Q: The target is a DUF3617 family protein from Ottowia sp.: MNIRTPRTVLLPLALWAAASAAPAQTVMKPGAWQMDTQITVRDGDGPPVDQGHHTVTMCMTAERLAQEPYLNAQVDQDKAAARGATCSTSDFQRQGDSASWVMVCDLKDGSHLRARISNRASAETLETEMVQDMRRGDGRATATLRVHGRHAGECTPAMAKL

The starting binder is a nanobody: QVQLQESGGGLVQPGGSLRLSCAASGFPFSSFPSYWVRQAPEKGLEWVSTISSDGSETYYKESVKGRFTVSRDNAKNTLYLQMNSLKPEDAAQYYCATELFWFKNFPSDYRGQGTQVTVSS

The predicted pose of the binder on its target:
């Protein structure tokens, strides 16, 4: 916001934009998106083991993008309920085309899940990393999801919708 | 990579019993919860049971409580479903499954090929 051209205003200016650092709006275009995903898993301090790659094409509606501008981090409520999990999200940060946050879940069996989610998005690209650590007693596993998404035209009726 | 293989299905009379097994490999099975789902012909997938990573917590669909028992042997990387008092509505293809992430937008479910349970009428 704020005027620029004609008026020399001293604006403490930022950046704020701050304002109010204005929250980064989703810039992802609606339409078909091809998502290439990569998952690795570590057992304790062991080496990461690749769990494979796959590609899915999804239809991203404008309504969906308005609800979740960075397409990440919603807990599947049915899965959480099936596991007796209590989850919360926190530590939201947005700057420009990037966003990150943390999710924590406590399970009835004493397990503790902590995930950090990071996104960078543009009109035609998405980069997501999710690092999920799950612990119980002395056991620990870390799963990492990396996503590269690209806009791929218009949706078709057969595409999965998000 | 996650590999899951179900076995132990078959034909049984109403009121009978079956024990399904699921052999897991390619991931740290003991660090993740596991679950059973089933699919009858022309129907969607239906959740049946979940077991925590160490086996200490179990959860069941209401219609199978008291009849089905989920268990696991982490030393053998194996998941089990004991099914007693089987009913015609229990007939389905049964899959064992795990998820590496609990988020909606990027699927991370893994399931085997399934094993068929048929309950004669």

Where do they meet?

A: Mostly at the binder's CDR3 loop, whose aromatic residues lie against target side chains including Ile39, Leu107, Met130 and Leu145, bordered by charged residues. Numbering is sequential along each chain, not by antibody convention. All structures and binding effects here are computed, not measured.

Q: The first candidate is E57K. Binder Glu57 rests against target Asp109. Does it retain less affinity than the starting design?

A: Yes, it is predicted to retain less, so the start remains the working design. No reliable pose emerges to explain why a seemingly complementary charge loses.

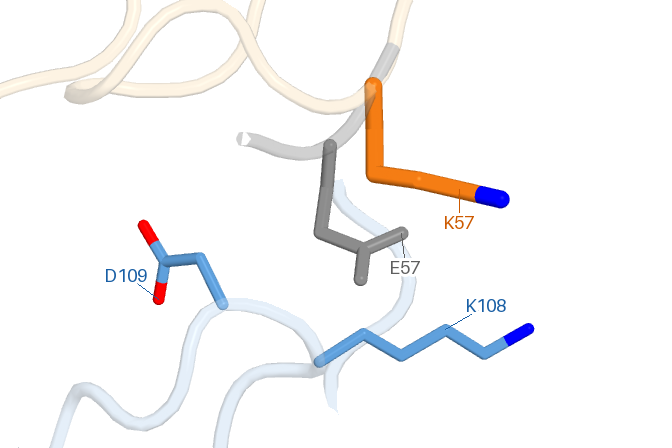
E57K near target Lys108 and Asp109, with the old side chain gray, the new orange and target residues blue. Each close-up shows one of several predicted models, with close polar atoms joined by dashes; only those that persist from model to model count as bonds in the text.

Q: Binder Trp102 touches target Arg83, Leu107 and Met134 and pairs backbones with Asp76. How does W102I affect complex formation?

A: It is predicted to be favoured, and W102I carries forward. Ile102 keeps the backbone pairing, meets target Val75 and Ala80, and adds a backbone hydrogen bond to Gln132. The smaller residue may seat better in this version of the binder.

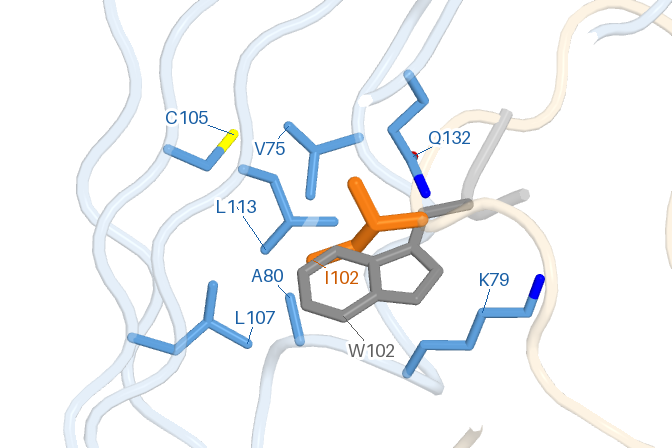
W102I among target Val75, Ala80, Leu107 and Gln132.

Q: Binder Ser52 grazes target Arg136, Ser56 hydrogen-bonds to it, Phe103 touches Val75 and Met130, and Asn105 bonds to Asn72. What is the consequence of S52A/S56F/F103R/N105D?

A: Reduced predicted binding. Binder Phe56 loses the hydrogen bond, Arg103 brings charge against target Met130, and Asp105 pairs with target Arg64 but approaches Glu68. Any of these could contribute.

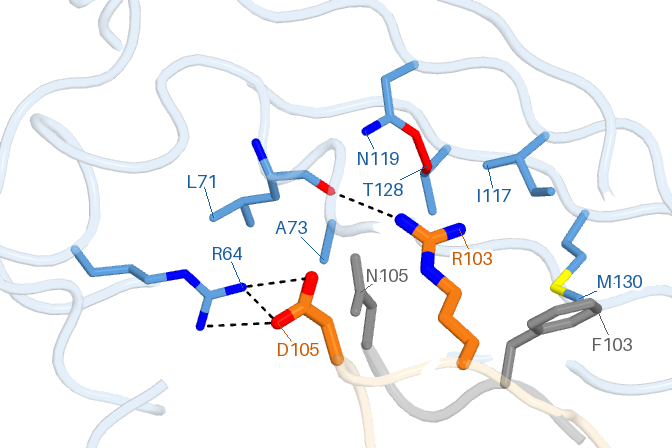
F103R/N105D with target Arg64, Leu71 and Met130.

Q: What would you expect from E57K/L100I/S108L/D109Y? Binder Glu57 and Ser108 hardly engage, Leu100 touches target Ile39 and Val41, and binder Asp109 salt-bridges target Lys79.

A: Expect much weaker binding. Removing the salt bridge may matter, but there is no dependable pose to show it.

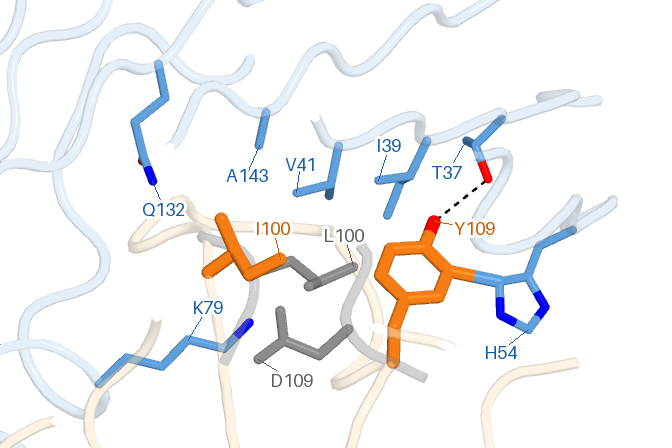
L100I/D109Y with target Ile39, Val41 and Lys79.

Q: Would you keep S52D/S56D/I102W/F103I? Both binder serines adjoin target Arg136, while Ile102 and Phe103 touch target Val75 and other hydrophobic residues.

A: Drop it; predicted binding suffers greatly. The binder's placement is uncertain, and no single substitution can be blamed.

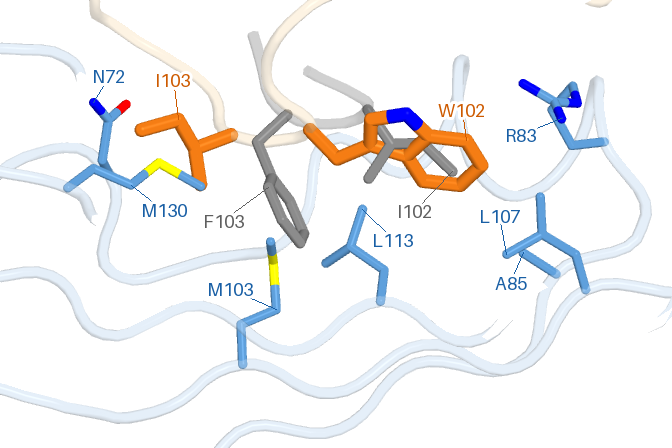
I102W/F103I with target Arg83, Leu107 and Met130.

Q: Binder Phe27 grazes target Val41, Pro28 touches Val41 and Asp43, and Lys104 pairs backbones with Gln74. Does F27N/P28F/K104R match, exceed or fall short of the working design?

A: It exceeds it in predicted binding and replaces it. The pose shifts: binder Phe28 lies along target Met134, Arg135 and Arg140, Asn27's backbone bonds to target Arg136, and Ser31 bonds to target Asp109, Ser111 and Arg136. This CDR1 foothold may outweigh binder Arg104's approach to target Arg64.

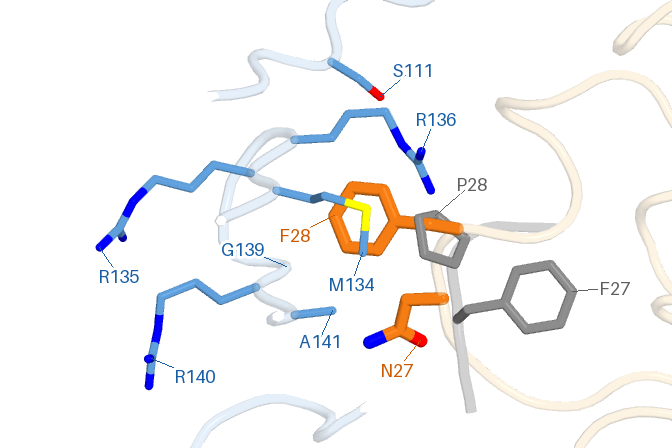
F27N/P28F with target Met134, Arg136 and Arg140, the old binder laid onto the new pose.

Q: Binder Ile102 now touches target Lys79, Ala80, Arg83 and Cys105. Does I102W retain less affinity?

A: Yes, it is predicted to retain less. Tryptophan adds target Ala85, Cys87 and Leu107 and a backbone pairing with Asp76, so the contacts do not explain the loss.

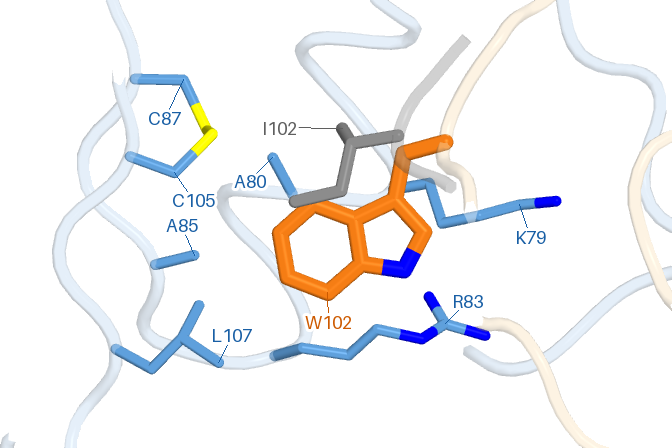
I102W among target Arg83, Cys87 and Leu107.

Q: Binder Phe101 sits against target Ile39, Met130 and Leu145. What does F101W do to complex formation?

A: It is predicted to leave it about unaffected, so Phe101 stays. Tryptophan keeps those neighbours and adds target Thr144, suggesting room for either ring.

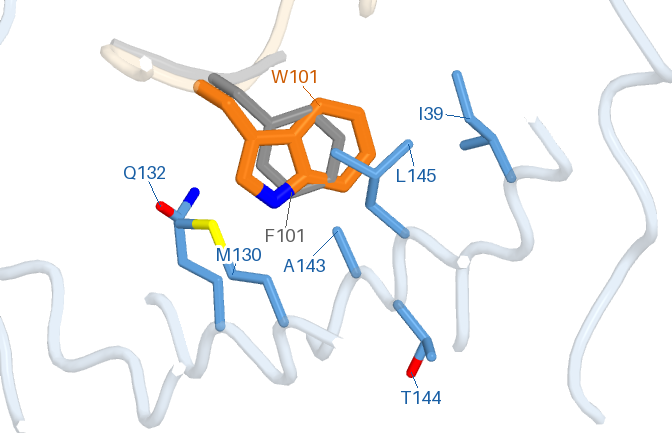
F101W with target Ile39, Met130 and Leu145.

Q: Besides Phe101 on that patch, binder Arg104 touches target Asp76, and binder Asp109 grazes target Ile39. How would you summarise F101M/R104Y/D109L?

A: Reduced binding, as modelled. Met101 loses target Ile39, Tyr104 lies against target Lys79 and Arg83, and Leu109 hardly engages. Thinner coverage of the patch is one possible cause.

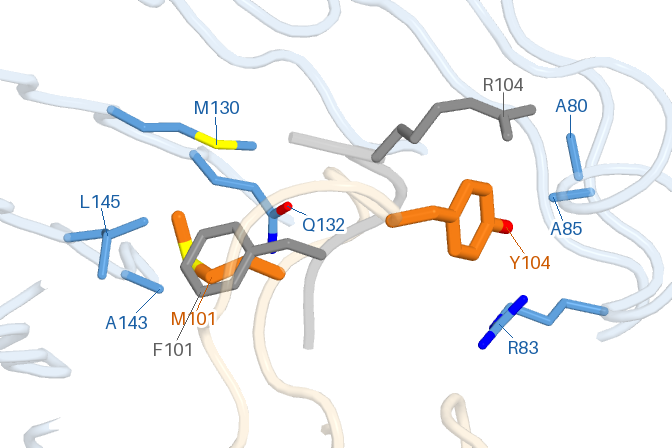
F101M/R104Y with target Arg83, Met130 and Leu145.

Q: Binder Ser31 hydrogen-bonds to target Asp109, Ser111 and Arg136. What would you expect from S31R?

A: Expect weaker binding. Arg31 salt-bridges target Asp43, but in a different pose. It is probably too long for serine's compact hydrogen-bond network.

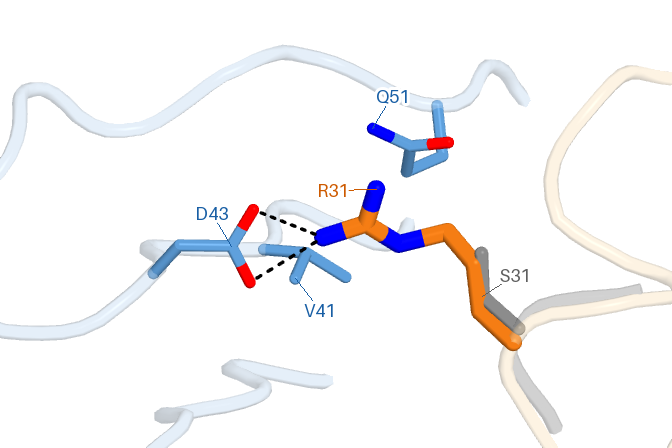
S31R with target Val41 and Asp43, the old binder laid onto the new pose.

Q: Binder Phe28 lies along target Arg135, Phe101 touches Met130, Asn105 bonds to Glu68, and Phe106 touches Leu71. Keep or drop F28I/F101R/N105V/F106M?

A: Drop it; predicted binding falls sharply, with no settled pose. Stripping out aromatic rings while putting charge on a hydrophobic patch is a plausible cause.

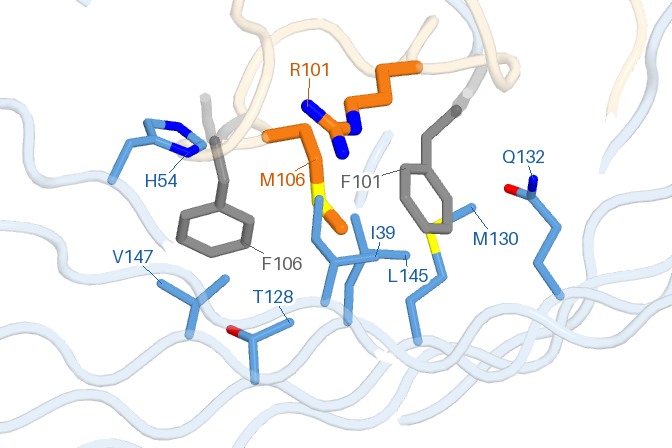
F101R/F106M with target Ile39, Met130 and Val147.

Q: Binder Ser30 grazes target Arg136, Phe103 touches Ile117 and Met130, Phe106 touches Leu71, and Tyr110 touches Ile39 and Gln51. How does S30M/F103Y/F106W/Y110R compare with the working design?

A: Its predicted binding falls far short. Trp106 spreads further, but Tyr103 trades its partners for target Met103, and Arg110 loses target Ile39. Tyrosine's hydroxyl may suit the original hydrophobic spot poorly, though it is not isolated here.

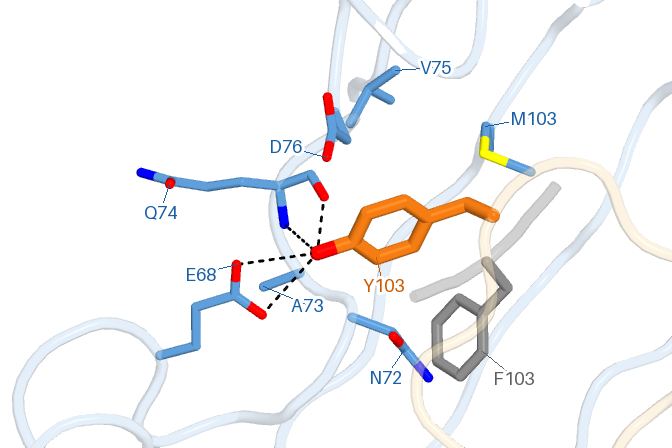
F103Y with target Ala73, Val75 and Met103.

Q: Binder Phe28 touches target Arg135 and Gly139, Leu100's backbone bonds to Gln132, and Asn105 bonds to Glu68. Does F28W/L100R/N105Q retain less affinity?

A: Yes, far less is predicted. Trp28 and Arg100 keep most contacts, while Gln105 switches to target Leu71's backbone and binder Arg104 leaves target Asp76. These modest changes do not clearly explain so large a loss.

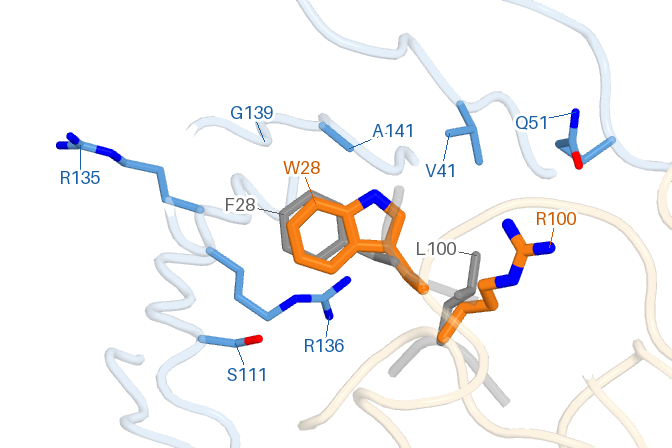
F28W/L100R with target Val41, Arg135 and Arg136.

Q: Binder Pro33 and Ile102 touch target Arg83, Glu57 has no stable partner, and Tyr110 touches target Ile39 and Gln51. How does P33W/E57K/I102W/Y110L affect complex formation?

A: It is predicted to be favoured, making this the working design. Trp33 and Leu110 keep those partners, and Lys57 stays free. Trp102 reaches target Asp76, Cys87 and Leu107, and binder Arg104 salt-bridges target Glu68. Since I102W alone loses with the same Trp102 contacts, the gain presumably depends on the accompanying substitutions.

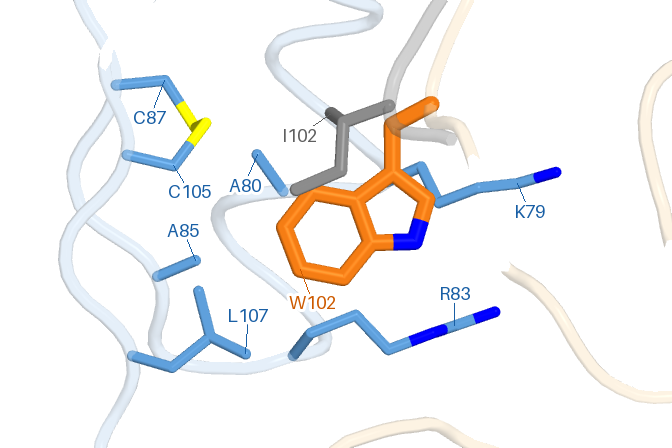
I102W among target Arg83, Cys87 and Leu107.

Q: Binder Glu99 salt-bridges target Arg83. What is the consequence of E99M?

A: Reduced predicted binding. Methionine only brushes that arginine, and binder Trp102 loses its backbone pairing with target Asp76. The salt bridge probably helps position the loop.

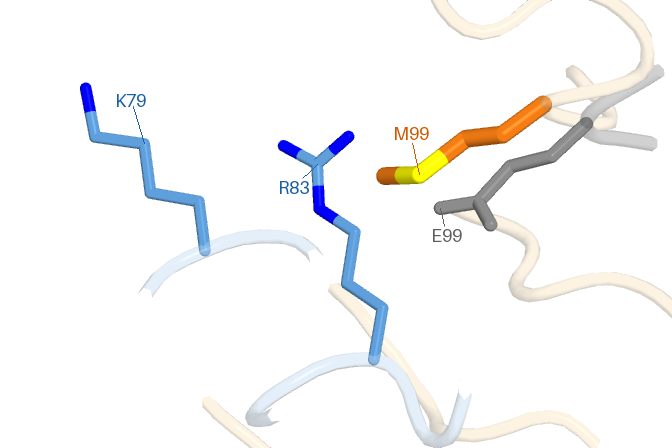
E99M with target Lys79 and Arg83.

Q: Which design is best overall?

A: The one carrying F27N/P28F/P33W/E57K/K104R/Y110L, with Trp102 restored. It is predicted to bind far better than the start, through a confidently modelled interface: QVQLQESGGGLVQPGGSLRLSCAASGNFFSSFWSYWVRQAPEKGLEWVSTISSDGSKTYYKESVKGRFTVSRDNAKNTLYLQMNSLKPEDAAQYYCATELFWFRNFPSDLRGQGTQVTVSS

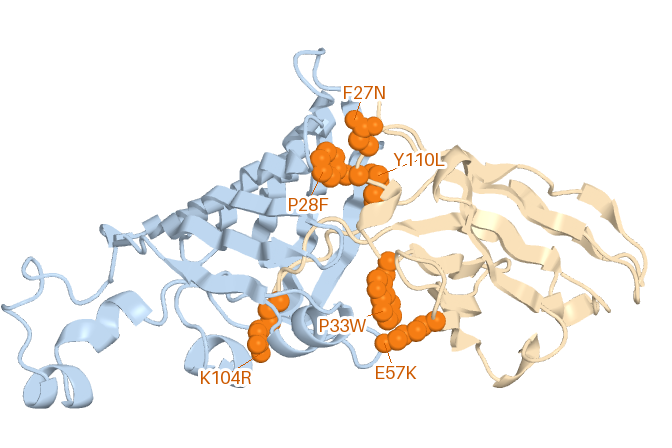
The final complex, target pale blue and binder pale orange, with side chains that differ from the start as orange spheres.

Q: What does this target want from a binder?

A: The predictions favour a hydrophobic CDR3: an aromatic ring at 101 against target Ile39 and Leu145, phenylalanines at 103 and 106, and isoleucine or tryptophan at 102, depending on the surrounding sequence. Around that core, they favour binder Glu99 opposite target Arg83, binder Asn105 bonding to target Glu68, binder Phe28 along the target's Met134 to Ala141 stretch, and a small hydrogen-bonding serine at 31.

They disfavour replacing the acid at 99 with methionine or the serine at 31 with arginine. Arginine at 100, 101 or 103 also looks worth avoiding, although that evidence comes only from combined substitutions.